Side-chain substitutions in a nanobody modelled against a Shinella DUF3606 protein

The target is a DUF3606 domain-containing protein from an unclassified Shinella, and the sequence used may represent just one domain of it.

Target sequence: MRQRAGSTMGHARLIYSVDEFADRYSLPLDEAADYHRRFGPDRDELDAFMATKAEADANRARLRRWKN

The site is helical. It combines the aromatic residues Tyr35, Phe39 and Phe49 and the smaller Ala48, Thr52 and Ala56 with acidic residues (Asp44, Glu45, Asp57) and basic ones (Arg38, Lys53, Arg60, Arg64). The binder is a 125-residue nanobody, numbered sequentially along its chain.

Starting nanobody: QVQLVESGGGVVQPGRSLRLSCAASGSGFIILLMGWYRQAPGKQRELVASIFVATGRTNYADSVKGRFTISRDNSKNTMYLQMNSLKPEDTAVYYCYANVLILSDTGPSVLKDYWGQGTQVTVSS

Co-folded model of the target and the binder:
């Protein structure tokens, strides 16, 4: 479950489990599992995805207020 | 919303090279990952190469490592697959793939998968 396709075990500090990722970002478990499957298990890639999504959502909110 | 258009396929002799291109067009999206998949007749579609946009990390199928290189143009939503030392077993339809965030005025961004129409690569004497 926590395995990335093609990854070998042994780099636990470089990866998230689904539970660790969900806890880190306060995500529902099903949402965390979906993101983890798509972009994980590497921490760098999951963190980069979360930062990108947060920025996209923040920019939309600022843009909506500004457009009034 | 998002369209992916592949180009660069063709018929080449073994040992030769081809470069595939995939241009992403449209508005209101952010590309998270791009990649190439291929499907030969009678076989399942398989990942060839992918690139995470934010980190630049690439992944390759074992059968193409050392021969194929995925890259992106940093000024465009275009990625490339340089295919060197082509072999008959590389013959397939190659599909561009992208995983994107779709921006929304009314809610949070949404993950979507997009596929190109495919481009034929034939490696034959």
């Amino acid at each position: 479950m926590r395995q990335r396709a093609g990854s070998t075990m042994g780099h636990a500090r470089l990866i998230y489990s689904v539970d660790e990722f969900a806890d880190r970002y306060s995500l529902p478990l099903d949402e965390a599992a979906d993101y983890h499957r798509r972009f994980g298990p590497d921490r760098d890639e999951l963190d980069a995805f979360m930062a990108t999504k947060a920025e996209a959502d923040a920019n939309r909110a600022r843009l909506r207020r500004w457009k009034n | 919303q998002v369209q992916l258009v592949e180009s660069g396929g063709g018929v080449v002799q073994p040992g030769r090279s081809l470069r595939l291109s995939c241009a992403a067009s449209g508005s209101g999206f952010i590309i998270l990952l791009m990649g190439w998949y291929r499907q030969a007749p009678g076989k399942q579609r398989e990942l060839v190469a992918s690139i995470f946009v934010a980190t630049g990390r690439t992944n390759y199928a074992d059968s193409v490592k050392g021969r194929f290189t995925i890259s992106r143009d940093n000024s465009k939503n275009t990625m490339y697959l340089q295919m060197n030392s082509l072999k008959p077993e590389d013959t397939a339809v190659y599909y561009c793939y992208a995983n994107v965030l779709i921006l929304s005025d009314t809610g949070p961004s949404v993950l979507k998968d997009y596929w190109g129409q495919g481009t034929q690569v034939t490696v034959s004497s």

All structures and binding effects described here come from computation, and none has been measured. Each variant is built on and compared with the incumbent, the best design up to that point. Substitutions are always in the nanobody.

(1) Leu32Ala, in CDR1, is predicted to bind better and becomes the incumbent. Leucine lies against target Phe39, Phe49 and Thr52; alanine keeps both aromatic contacts and gives up Thr52. Nanobody Leu33 now reaches target Phe39, and nanobody Phe52 reaches target Ala48 and Phe49, although nanobody Thr55 leaves target Glu45. The smaller side chain may let its neighbours settle closer to the hydrophobic patch.

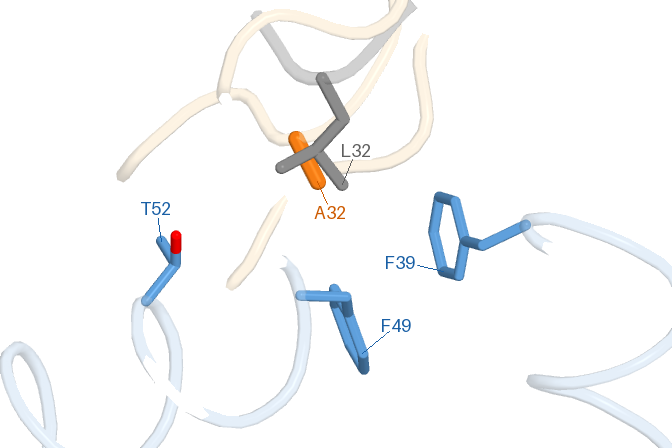
Leu32Ala beside target Phe39, Phe49 and Thr52, with the old side chain gray, the new one orange and target residues blue. Only one of the repeated predictions is pictured each time, with dashes for its possible hydrogen bonds; only those that persist from model to model count as bonds in the text.

(2) Ser109Arg, in CDR3, is predicted to bind far worse. Serine makes backbone hydrogen bonds with target Lys53 and Asp57 and a side-chain hydrogen bond to Asp57. The variant has no reliable pose, so its contacts are unknown. Arginine could in principle pair with Asp57, but is probably too long for a position held so close to the helix.

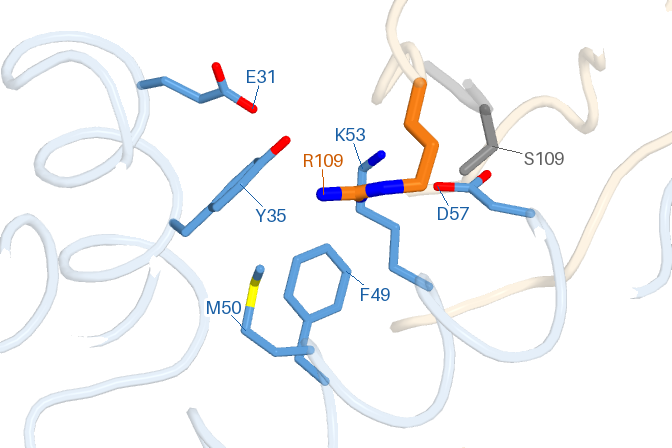
Ser109Arg laid onto the incumbent's pose, with target Tyr35, Phe49, Lys53 and Asp57 among the residues drawn.

(3) Phe52His + Ala54Ser, both in CDR2, leaves predicted binding about the same. Histidine retains phenylalanine's contacts with target Phe39 and Glu45, loses Ala48 and Phe49, and hydrogen-bonds to Glu45, as nanobody Thr55 now also does. Position 54 only grazes target Ala48 and Thr52 with either side chain. Polar gains may offset lost packing, and neither substitution is kept.

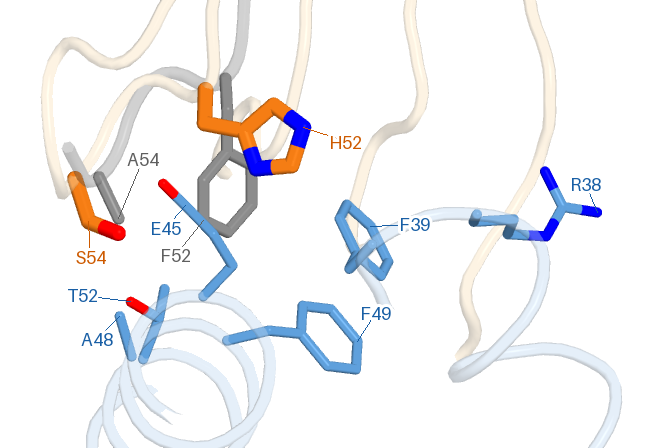
Phe52His + Ala54Ser near target Phe39, Glu45, Ala48, Phe49 and Thr52.

(4) With Ser27Asn + Leu101Tyr, the nanobody is predicted to bind far worse. No dependable pose emerges. In the incumbent, Ser27 of CDR1 has no lasting target contact, whereas Leu101 of CDR3 rests on target Phe49, Thr52 and Lys53. A bulky, hydroxyl-bearing ring at 101 is therefore the likelier cause, though the pair does not separate the two effects.

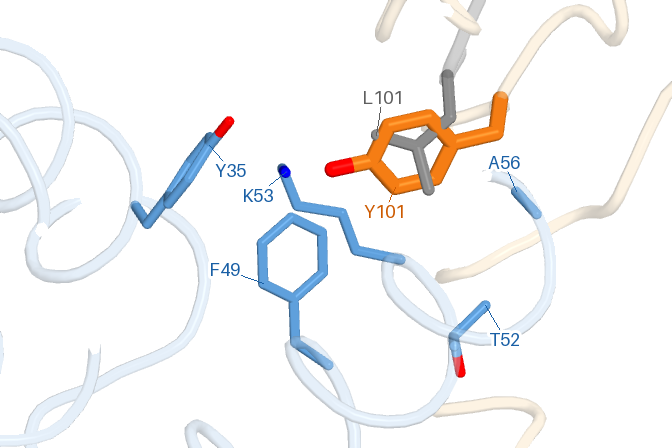
Leu101Tyr with target Tyr35, Phe49, Thr52, Lys53 and Ala56.

(5) Gly107Val, in CDR3, makes little difference to predicted binding and is set aside. Glycine brushes target Arg60, while valine has no persistent contact. Elsewhere in the loop, Leu103 gains packing and Asp105 a salt bridge with target Arg60, but Leu101 loses target Thr52. The loop appears to redistribute its contacts without net benefit.

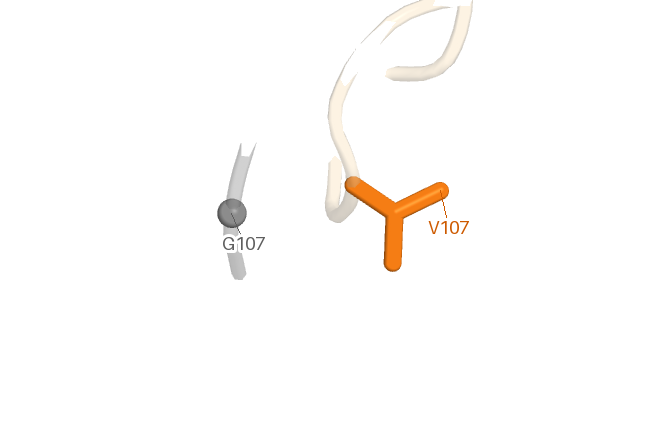
Gly107Val, with no target residue close enough to be drawn.

(6) Asp105Glu, also in CDR3, is predicted to bind about as well as the incumbent, which stays. Aspartate only skims target Arg60 and Arg64. The longer glutamate lies against Arg64 and Lys67, with a backbone hydrogen bond to the former and a salt bridge to the latter. These contacts may be worth little because exposed, flexible charged groups are already well solvated by water.

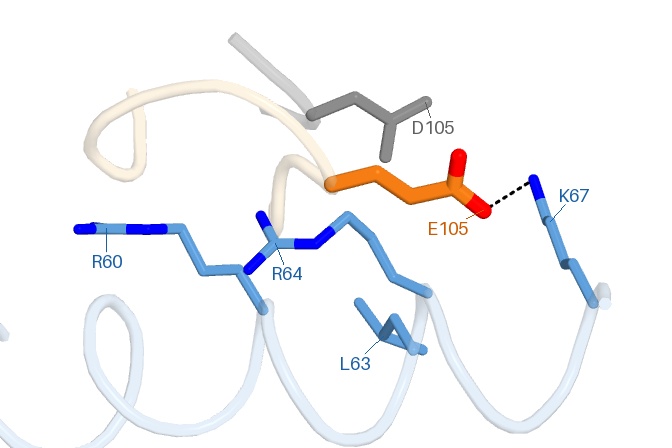
Asp105Glu among target Arg60, Leu63, Arg64 and Lys67.

(7) For Arg57Lys + Asp105Glu, predicted binding is again essentially unchanged, and the pair is not retained. Arg57 of CDR2 forms salt bridges with target Asp42, Asp44 and Glu45; lysine keeps only the packing against Glu45. Nanobody Glu105 rests against target Arg64, this time without the bridge to Lys67. Since Asp105Glu alone is neutral, arginine's particular salt bridges seem dispensable, at least while a positive charge remains.

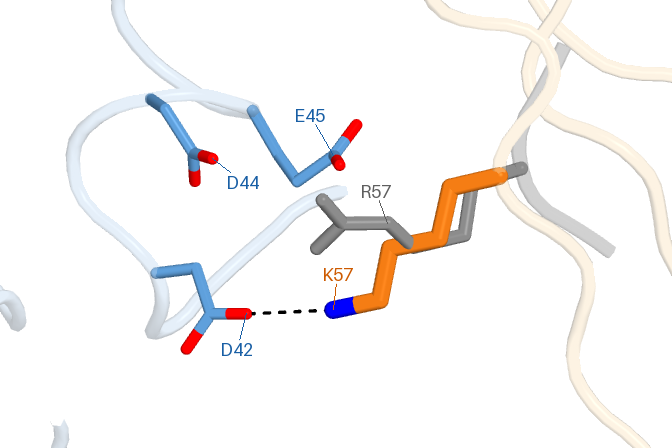
Arg57Lys facing target Asp42, Asp44 and Glu45.

(8) Leu101Ile is predicted to bind worse. Both isomers touch target Phe49, Thr52 and Lys53, so the contacts do not explain the loss. Isoleucine branches nearer the backbone, which may fit this surface less well or constrain the loop.

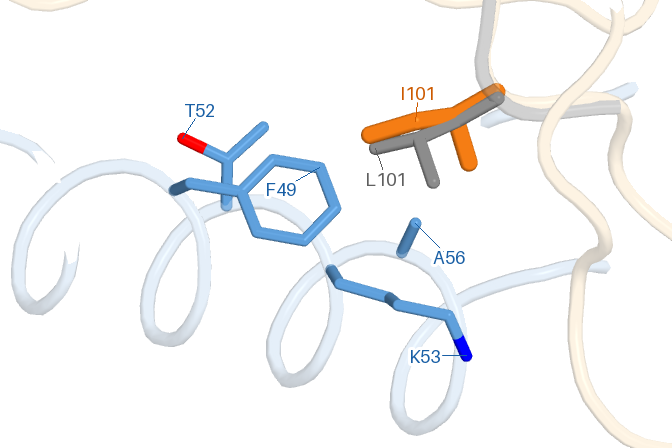
Leu101Ile against target Phe49, Thr52, Lys53 and Ala56.

(9) Ser109Gln yields a nanobody predicted to bind far worse. No trustworthy pose remains to compare with serine's hydrogen bonds to target Lys53 and Asp57. Glutamine is uncharged and can form hydrogen bonds itself, so this result, taken with Ser109Arg, points to size more than charge as the difficulty.

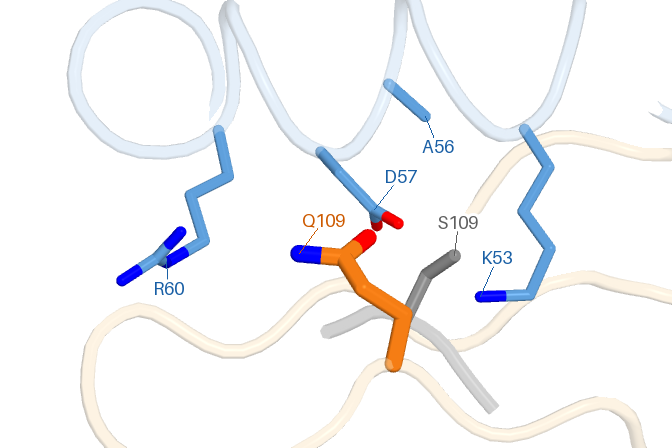
Ser109Gln laid onto the incumbent's pose, near target Lys53, Ala56, Asp57 and Arg60.

(10) Gly28Asp, in CDR1, has no appreciable effect on predicted binding and is not adopted. Neither residue keeps in contact with the target. The added carboxylate finds no stable partner, even though the site carries basic residues.

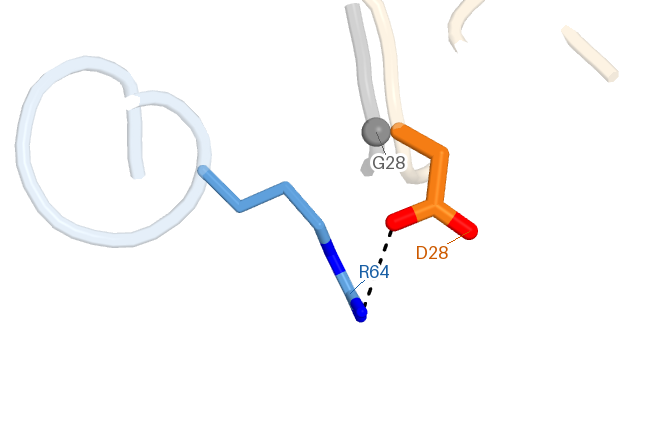
Gly28Asp with target Arg64.

(11) Phe52Ile is predicted to bind much as the incumbent does, and is not carried forward. Isoleucine holds on to target Phe39 and Glu45 but lacks the ring's reach to Ala48 and Phe49. Separately, nanobody Phe29 gains packing and a backbone hydrogen bond with the target's terminal Asn68. An aromatic ring appears unnecessary at 52, though the distant gain could mask a small cost.

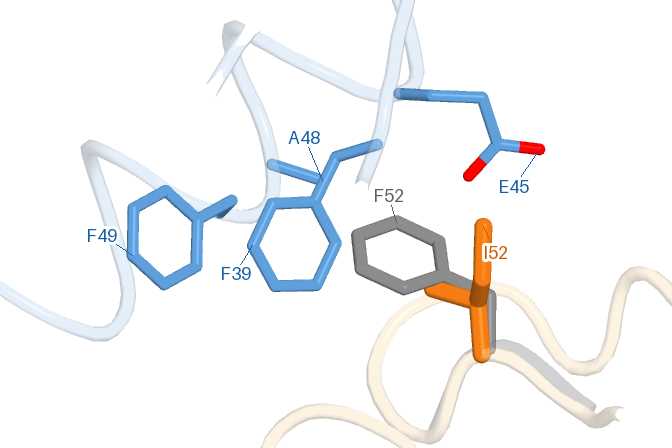
Phe52Ile beside target Phe39, Glu45, Ala48 and Phe49.

(12) With Ser109Thr, the design is predicted to bind worse. Threonine preserves serine's hydrogen bonds, adds a side-chain bond to target Lys53 and presses against Ala56 and Asp57, while nanobody Phe52 loses target Ala48. The richer local contacts thus bring no advantage. Even an extra methyl group may crowd the helix and shift the nanobody.

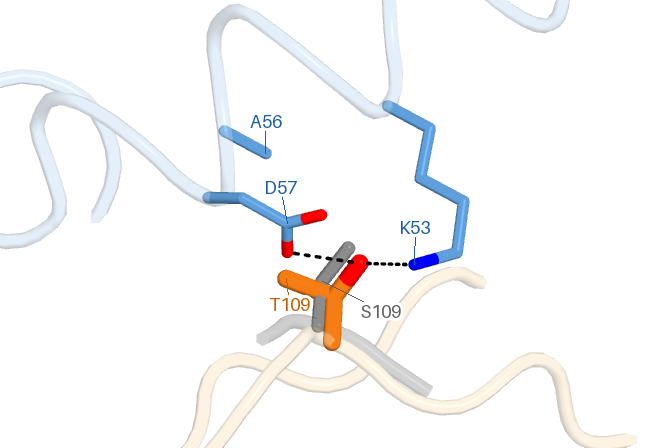
Ser109Thr with target Lys53, Ala56 and Asp57.

(13) Ile30Val + Ser109His is predicted to bind far worse. The variant cannot be placed with confidence. In the incumbent, Ile30 of CDR1 touches target Ala56, and Ser109 is hydrogen-bonded to target Lys53 and Asp57. Histidine's bulk would fit the pattern of the other replacements at 109, but a contribution from the shorter valine cannot be excluded.

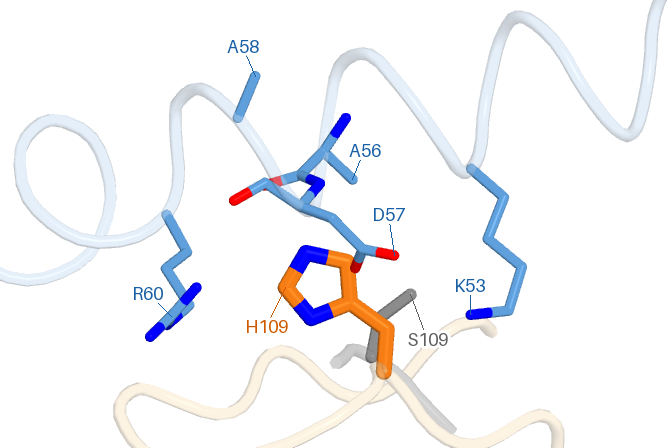
Ser109His laid onto the incumbent's pose, with target Lys53, Ala56, Asp57 and Arg60 nearby.

(14) Leu101Phe gives a design predicted to bind worse. The ring keeps leucine's contacts with target Phe49, Thr52 and Lys53 and extends to Ala56. Nanobody Leu103 and Ser109 pick up target Asn59 and Ala56, respectively. However, nanobody Ala32 loses target Phe39, and Ser109 loses its backbone hydrogen bond to target Lys53. Together with the isoleucine result, this suggests that leucine's shape matters more than added hydrophobic area.

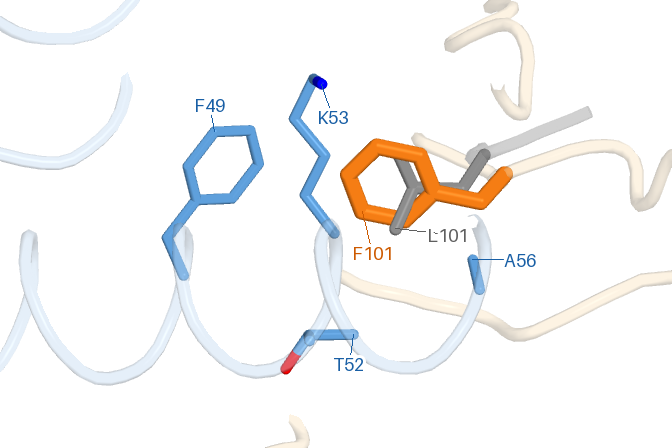
Leu101Phe against target Phe49, Thr52, Lys53 and Ala56.

(15) Arg57Lys + Asn99Asp is predicted to bind better, and both substitutions join Leu32Ala in the incumbent. Lysine retains the salt bridges to target Asp42 and Glu45 and the packing on Glu45, but loses Asp44. At 99, in CDR3, aspartate keeps asparagine's contact with target Phe39 and adds a salt bridge to Arg38. That charge pairing, achieved without extra bulk, is a plausible source of the gain, since Arg57Lys brings none in variant 7. Asn99Asp is not tested alone, however, so the credit belongs to the pair.

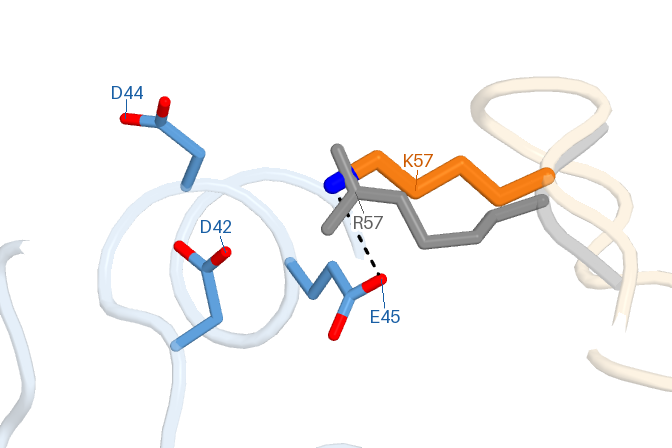
Arg57Lys near target Asp42, Asp44 and Glu45.

(16) Phe52Pro is predicted to bind better and enters the incumbent. Phenylalanine contacts target Phe39, Glu45 and Phe49, whereas proline touches only Glu45. Nanobody Thr55 now packs against and hydrogen-bonds to target Glu45, Lys57 trades its bridges to target Asp42 and Glu45 for Asp44, and Asp99 leaves target Phe39. Proline may favourably restrain CDR2, which histidine and isoleucine would not do. The contacts alone do not settle the matter, because the Thr55 bond also appears in variant 3 without benefit.

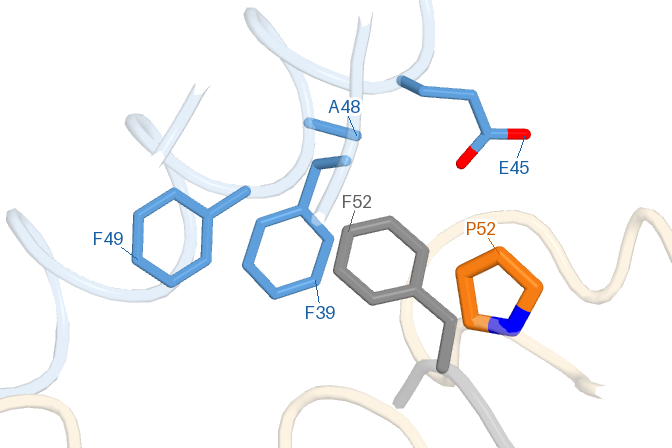
Phe52Pro with target Phe39, Glu45, Ala48 and Phe49.

The best design overall is Leu32Ala + Phe52Pro + Arg57Lys + Asn99Asp. It is predicted to bind far better than the starting nanobody, and its interface is modelled with moderate confidence.

Final nanobody: QVQLVESGGGVVQPGRSLRLSCAASGSGFIIALMGWYRQAPGKQRELVASIPVATGKTNYADSVKGRFTISRDNSKNTMYLQMNSLKPEDTAVYYCYADVLILSDTGPSVLKDYWGQGTQVTVSS

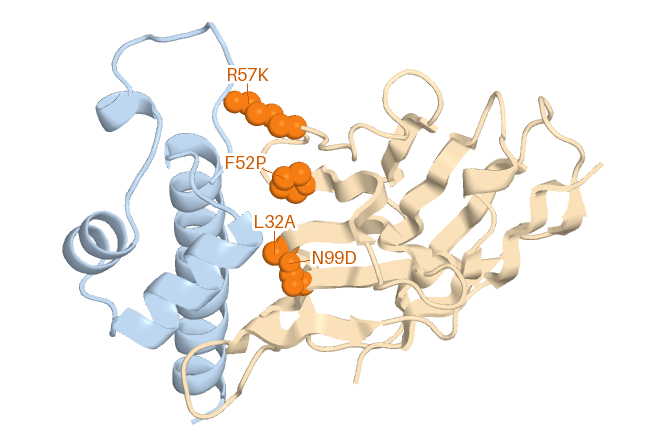
The whole final complex, with the target pale blue, the nanobody pale orange and the side chains that differ from the start as orange spheres.

Against this target, the predictions favor a close fit of modestly sized side chains. The target's aromatic patch of Tyr35, Phe39 and Phe49 is covered by aliphatic nanobody residues: a small alanine at 32 and leucines at 33, 101 and 111. The clearest requirements are leucine at 101 and serine at 109, whose small hydroxyl-bearing side chain lets it hydrogen-bond closely to target Lys53 and Asp57.

Around this core, the favored design meets target Arg38 with nanobody Asp99, Asp113 and Tyr97. It faces target Asp44 and Glu45 with proline at 52, a hydrogen-bonding threonine at 55 and a basic residue at 57. The predictions argue against anything larger than serine at 109 and against aromatic or beta-branched replacements at 101. They show little return from the changes tried at the peripheral positions 28, 105 and 107, even where new salt bridges appear.